Designing a minibinder against Fusobacterium NsrR

This site on NsrR, an HTH-type transcriptional repressor from Fusobacterium, poses a problem of mixed chemistry. A methionine, a leucine and a tyrosine form a small, largely nonpolar patch among flexible lysines and arginines. A binder has to accommodate both kinds of surface while competing with water for the charged groups. All structures and binding outcomes here come from evaluating computer-modelled interfaces, and none is measured.

The target sequence is: MKITQESDYAIKIVLYLSKLDKGEIANAREISEAEQMSMKFALKILRRLCKVKLVESFRGIKGGYKLKKSANDISLRSVIEVIQGDLFINTSLKNVNSAKKVEADPVNSLLYSIQEEVKAKLSNTSFKDLKDASAE

The starting minibinder, 70 residues long, is: MPRMSSSDMKEAIPLLGQQERSGTSTRRSRRALSRLRRLYGSDDDILLAIEAHAEYFEDDTVDAAYDAIA

The binder meets the target through helices 3 and 4. Each design below edits the parent, meaning the best binder so far, and is compared with it.

The first design combines Asp45Glu, Leu48Gln and Val62Ala. In helix 3, Asp45 forms a salt bridge with target Arg29, and Leu48 rests against target Arg29 and Met39. In helix 4, Val62 touches target Arg47. The predicted effect on binding, judged against the parent, is a large reduction. No reliable bound arrangement emerges. Loss of nonpolar contact at positions 48 and 62 is a plausible cause, but the three edits cannot be separated.

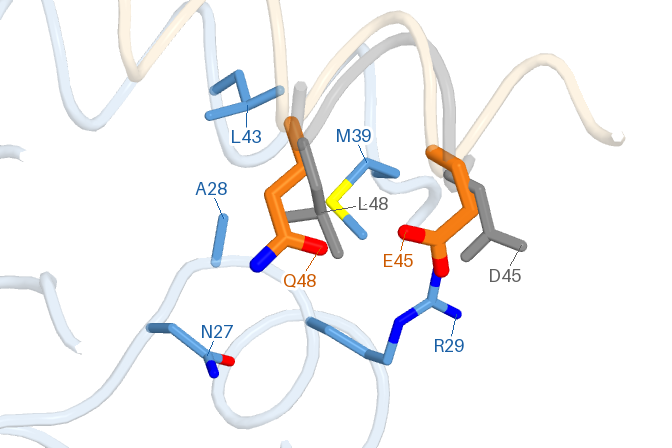
Leu48Gln and Asp45Glu are shown with old side chains in gray, new ones in orange, and target Asn27, Ala28, Arg29, Met39 and Leu43 in blue. Throughout, dashed lines are the polar contacts of just the one model drawn; the text counts only contacts that most of the models share.

Next come Ser25Ala, in a loop with no steady target contact, and Leu47Asp, at a helix 3 residue that lies against target Met39, Lys40 and Leu43. On a quick pass, the pair seems to hurt predicted binding badly. The binder can no longer be placed with confidence. Leu47Asp is the likelier cause, since burying a carboxylate against methionine and leucine is costly even with a lysine nearby.

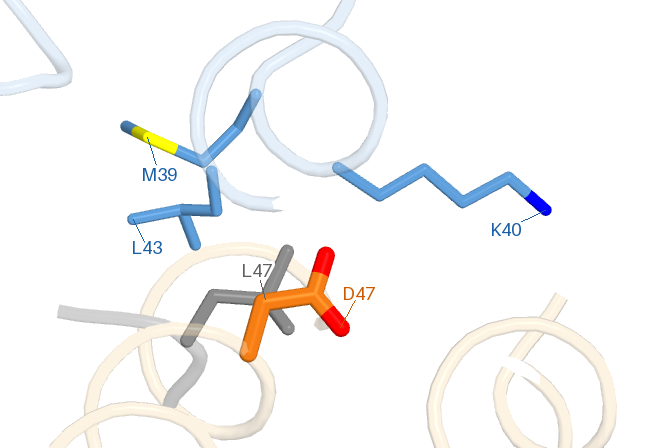
Leu47Asp is shown beside target Met39, Lys40 and Leu43.

Ala54Ile and Glu55Asp alter neighbours in helix 3, where Ala54 grazes target Arg47 and Glu55 makes a salt bridge with target Arg59. The pair is worth a look, because it is predicted to impair binding despite keeping the charge. The model gives no dependable pose. Aspartate may be too short to reach the arginine, or the branched isoleucine may fit poorly.

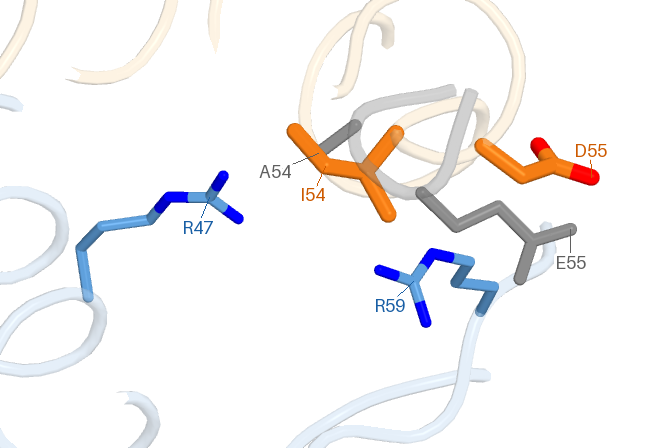
Glu55Asp and Ala54Ile appear with target Arg47 and Arg59.

Gly17Ala in helix 1 and Leu36Ala in helix 2 change residues that have no lasting contact with the target. Predicted binding, given these edits, rises, and both pass into the new parent. Neither alanine engages the target, so contacts do not explain the gain. Alanine favors a helix more than glycine does, which could steady the fold.

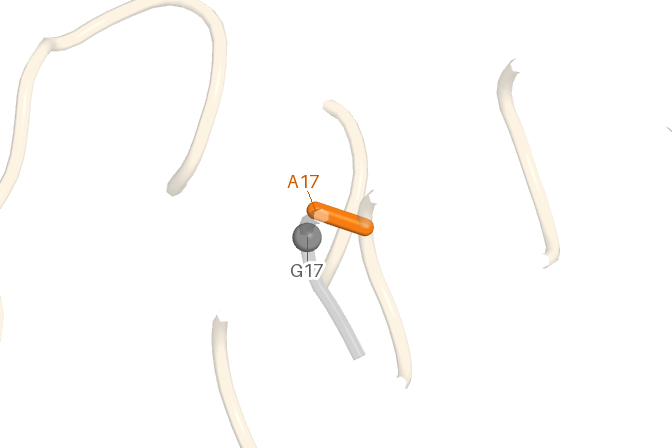
Gly17Ala is shown, with no target residue close enough to draw.

The next design pairs Pro14Arg, off the interface in helix 1, with Glu51Asn in helix 3. Glu51 sits against target Leu43 and hydrogen-bonds to target Tyr65. The computed effect on binding is an improvement, and both edits are carried forward. Asn51 keeps the same partners, while Arg14 finds none. A neutral amide may be cheaper to bury beside leucine than a carboxylate, and removing a proline may also help helix 1.

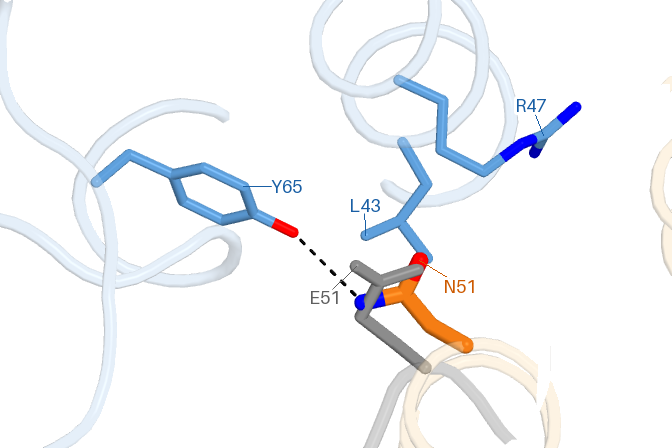
Glu51Asn is shown with target Leu43, Arg47 and Tyr65.

Ala12Leu and Arg21Lys both fall in helix 1, at positions without steady target contact. At first look, they seem to hurt modelled binding, and the parent stays. The new side chains also remain off the interface, so any explanation is probably indirect, perhaps through the binder's own packing.

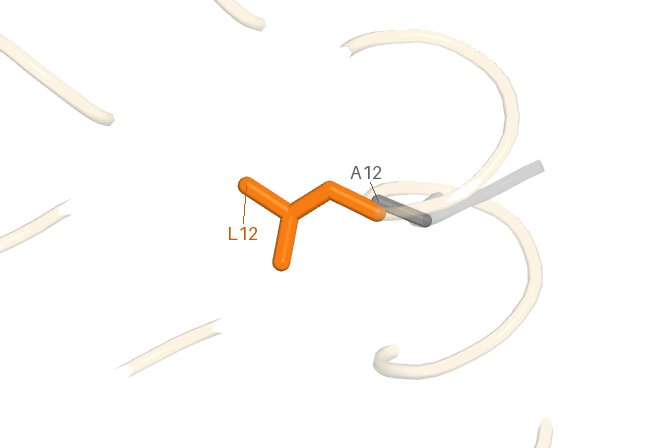
Ala12Leu is shown, with no target residue near enough to include.

Ser6Asp in helix 1 and Arg35Leu in helix 2 replace residues that do not engage the target, while Ala52Asp replaces a helix 3 residue that brushes target Arg59. The set is informative because it leaves predicted binding about where it was, and it is not kept. Asp52 still only brushes the arginine, and the other two gain no partner. Extra negative charge alone seems to offer little, even against this basic site.

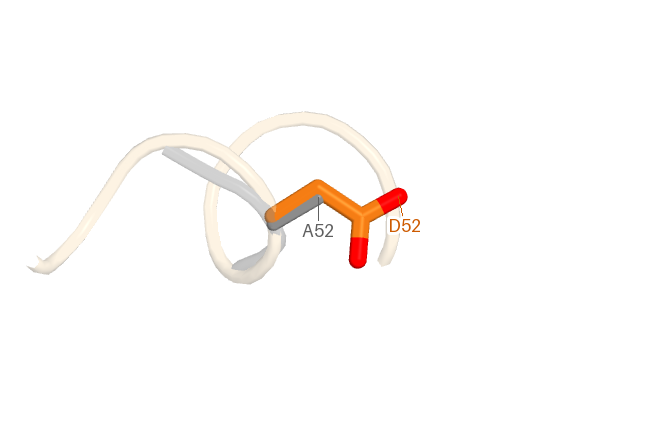
Ala52Asp is shown, with no target residue within drawing range.

Asn51Trp, Tyr56Glu and Asp67Gly come together. Asn51 contacts target Leu43 and Tyr65, Tyr56 in helix 3 lightly touches target Arg59, and Asp67 in helix 4 pairs with target Lys40 and Lys44. Expected binding, given these edits, drops sharply. No trustworthy pose remains to inspect. Tryptophan may crowd its site, and glycine both removes an acid and tends to loosen a helix.

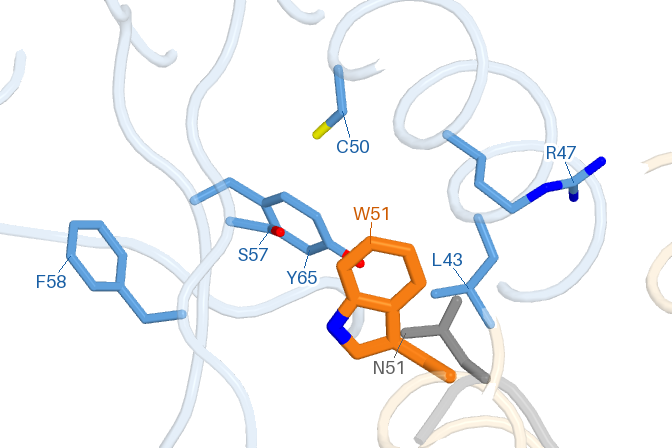
Asn51Trp is shown among target Leu43, Arg47, Cys50, Ser57, Phe58 and Tyr65.

Asp45Asn changes a salt-bridge partner of target Arg29, and Tyr66Trp changes a helix 4 ring lying against target Lys40, Leu43 and Lys44. The predicted effect on binding, relative to the parent, is a reduction. Asn45 now offers the arginine a hydrogen bond, while Trp66 keeps the tyrosine's neighbours. The lost charge pairing may be responsible, though the larger ring could contribute.

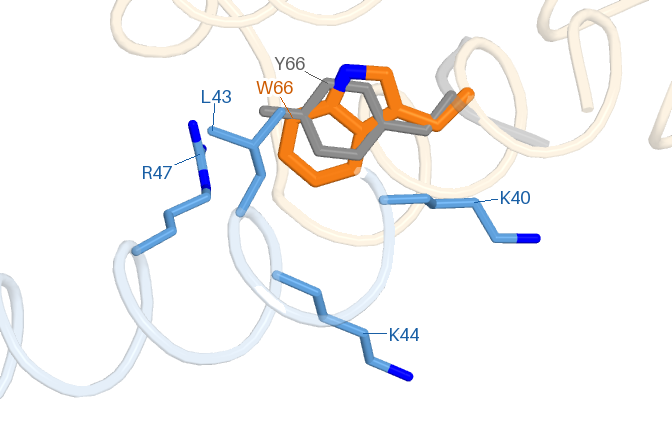
Tyr66Trp appears with target Lys40, Leu43, Lys44 and Arg47.

Leu47Ile and Ala52Trp both lie in helix 3. In this parent, Leu47 contacts target Met39 and Lys40, and Ala52 just reaches target Arg59. A quick reading of the prediction suggests that they hurt binding severely. Ile47 keeps the lysine but loses the methionine, while Trp52 settles against the arginine. Leucine's shape may therefore matter as well as its hydrophobicity, although the tryptophan could carry its own cost.

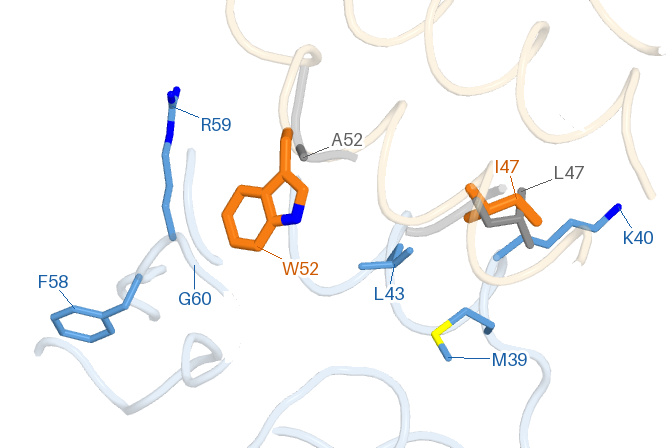
Leu47Ile and Ala52Trp are shown with target Met39, Lys40, Leu43, Phe58, Arg59 and Gly60.

Asp45Tyr, Asn51Glu and Asp67Tyr follow. Asp45 pairs with target Arg29, Asn51 meets target Leu43 and Tyr65, and Asp67 pairs with target Lys40 and Lys44. The combination deserves attention because it greatly impairs computed binding. Its placement on the target is uncertain. Removing acids at both ends of the interface is a reasonable explanation, and the restored glutamate may add to the loss.

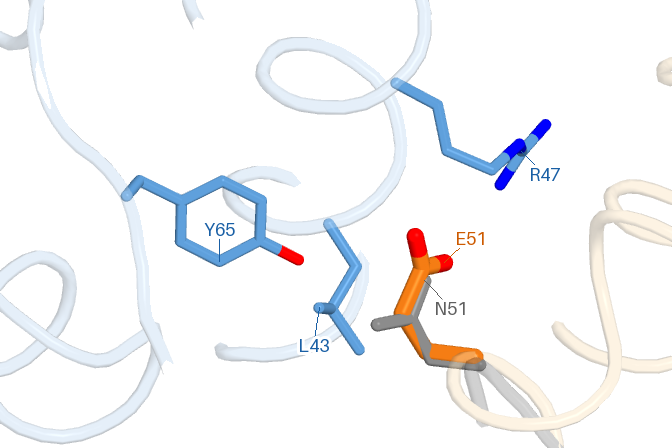
Asn51Glu is shown with target Leu43, Arg47 and Tyr65, with the variant laid onto the earlier design's pose.

Asp44Glu and Leu48Gln alter helix 3 residues that both touch target Met39, with Asp44 also bridging to target Arg29. Predicted binding, given this pair, falls steeply. Both new residues retain those contacts, but binder Leu47 loses its hold on the methionine. A polar glutamine or a longer acid may disturb the nonpolar cluster. Both designs containing Leu48Gln fare much worse, though neither isolates it.

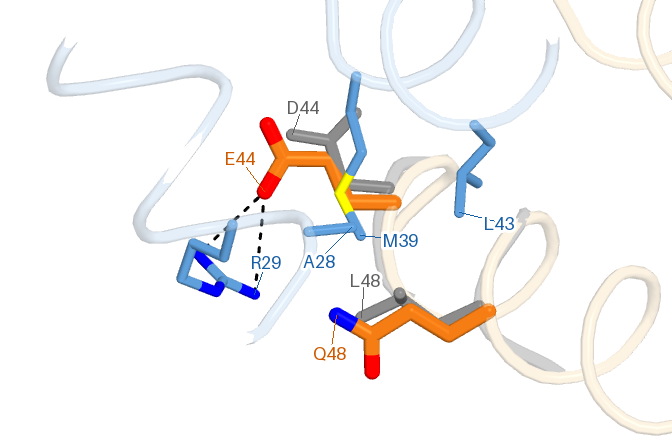
Leu48Gln and Asp44Glu appear beside target Ala28, Arg29, Met39 and Leu43.

Ser25Pro and Arg35Leu, both off the interface, accompany Asn51Glu at the contact with target Leu43 and Tyr65. The modelled effect on binding is a large reduction. Glu51 keeps the packing and the hydrogen bond, so the contacts do not explain it. The result fits a preference for a neutral residue at position 51, but the loop proline could also be responsible. Arg35Leu is less suspect, having appeared in a design with little predicted change.

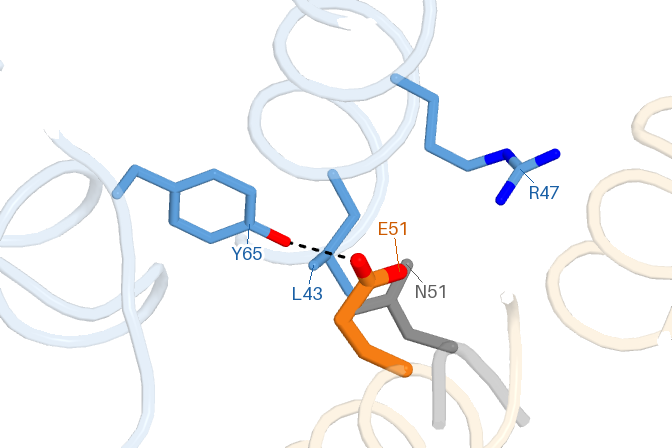
Asn51Glu is shown next to target Leu43, Arg47 and Tyr65.

Ala54Leu replaces a marginal contact with target Arg47, and Asp59Leu replaces a helix 4 acid that bridges to target Arg47 and Lys51. On a quick pass, these seem to hurt predicted binding heavily. The model settles on no convincing complex. Leucines probably suit this charged edge poorly, and both designs that enlarge Ala54 lose ground, though each also alters a nearby acid.

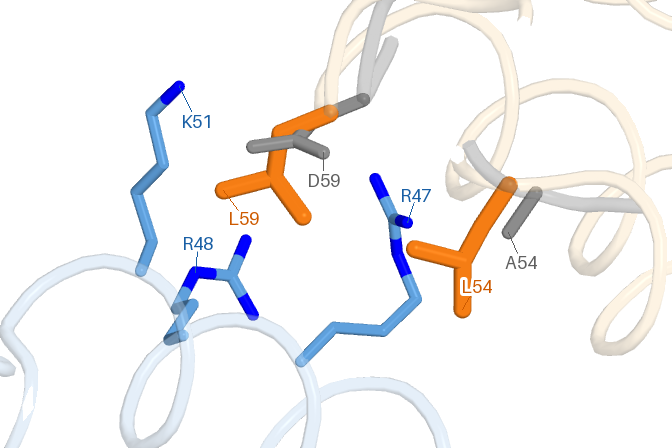
Asp59Leu and Ala54Leu are shown with target Arg47, Arg48 and Lys51.

Another design combines Lys10Leu, Tyr66Met and Ala70Gln. Lys10 in helix 1 has no steady partner, Tyr66 lies against target Lys40, Leu43 and Lys44, and the terminal Ala70 touches target Lys40. The set is worth a look, because it improves predicted binding, and all three edits enter the parent. Met66 contacts target Lys40 and Leu43, Gln70 only grazes that lysine, and Leu10 stays off the interface. Elsewhere, binder Leu48 gains contact with target Leu43, while the salt bridges from Asp59 to target Arg47 and from Asp67 to target Lys44 disappear. Flexible methionine may let the nonpolar surfaces fit better than a bulky ring does, but the credit cannot be assigned to one edit.

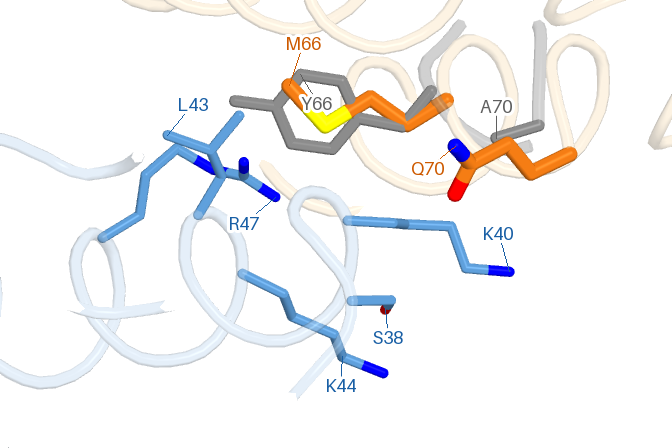
Tyr66Met and Ala70Gln appear with target Ser38, Lys40, Leu43, Lys44 and Arg47.

Leu47Trp changes the residue against target Met39 and Lys40, and Gln70Tyr changes the terminal residue that skims that lysine. Computed binding, given these edits, drops far below the parent's. Trp47 keeps both neighbours, while Tyr70 has no steady contact. So small a change in contacts hardly explains the loss, but tryptophan may be too bulky to seat well.

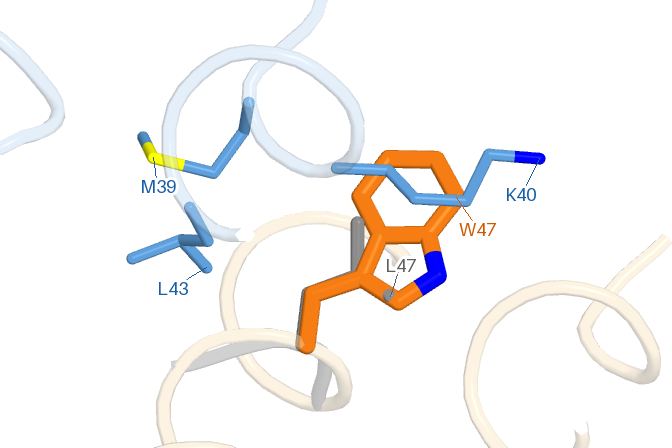
Leu47Trp is shown against target Met39, Lys40 and Leu43.

The best design overall carries Lys10Leu, Pro14Arg, Gly17Ala, Leu36Ala, Glu51Asn, Tyr66Met and Ala70Gln. It is predicted to bind far better than the starting binder, and its interface is modelled with confidence.

Its sequence is: MPRMSSSDMLEAIRLLAQQERSGTSTRRSRRALSRARRLYGSDDDILLAINAHAEYFEDDTVDAAMDAIQ

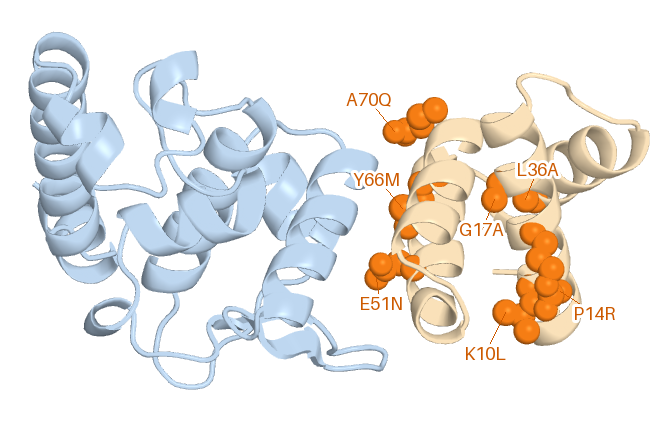
The whole final complex is shown with the target in pale blue, the binder in pale orange, and side chains that differ from the start as orange spheres.

The predictions favor a binder with a nonpolar centre of moderately sized side chains. Leu47 covers target Met39 and Lys40, Leu48 covers target Met39 and Leu43, and Met66 meets target Lys40 and Leu43. Beside them, a neutral Asn51 hydrogen-bonds to target Tyr65, and Val62 rests against target Arg47. Around this centre they favor acids placed to meet specific target residues: Asp44 and Asp45 for Arg29, Glu55 for Arg59, Asp59 for Lys51, Asp63 for Arg47, and Asp67 for Lys40. Replacing glycine and proline in helix 1 may help from outside the interface.

The predictions disfavor designs that put a charged, beta-branched or very large residue at binder position 47, glutamine at 48, glutamate or tryptophan at 51, or more bulk at 54, as well as those that remove or shorten the paired acids. Because every design changes several residues, these preferences are inferences, firmest where different designs agree, as they do on keeping Leu47.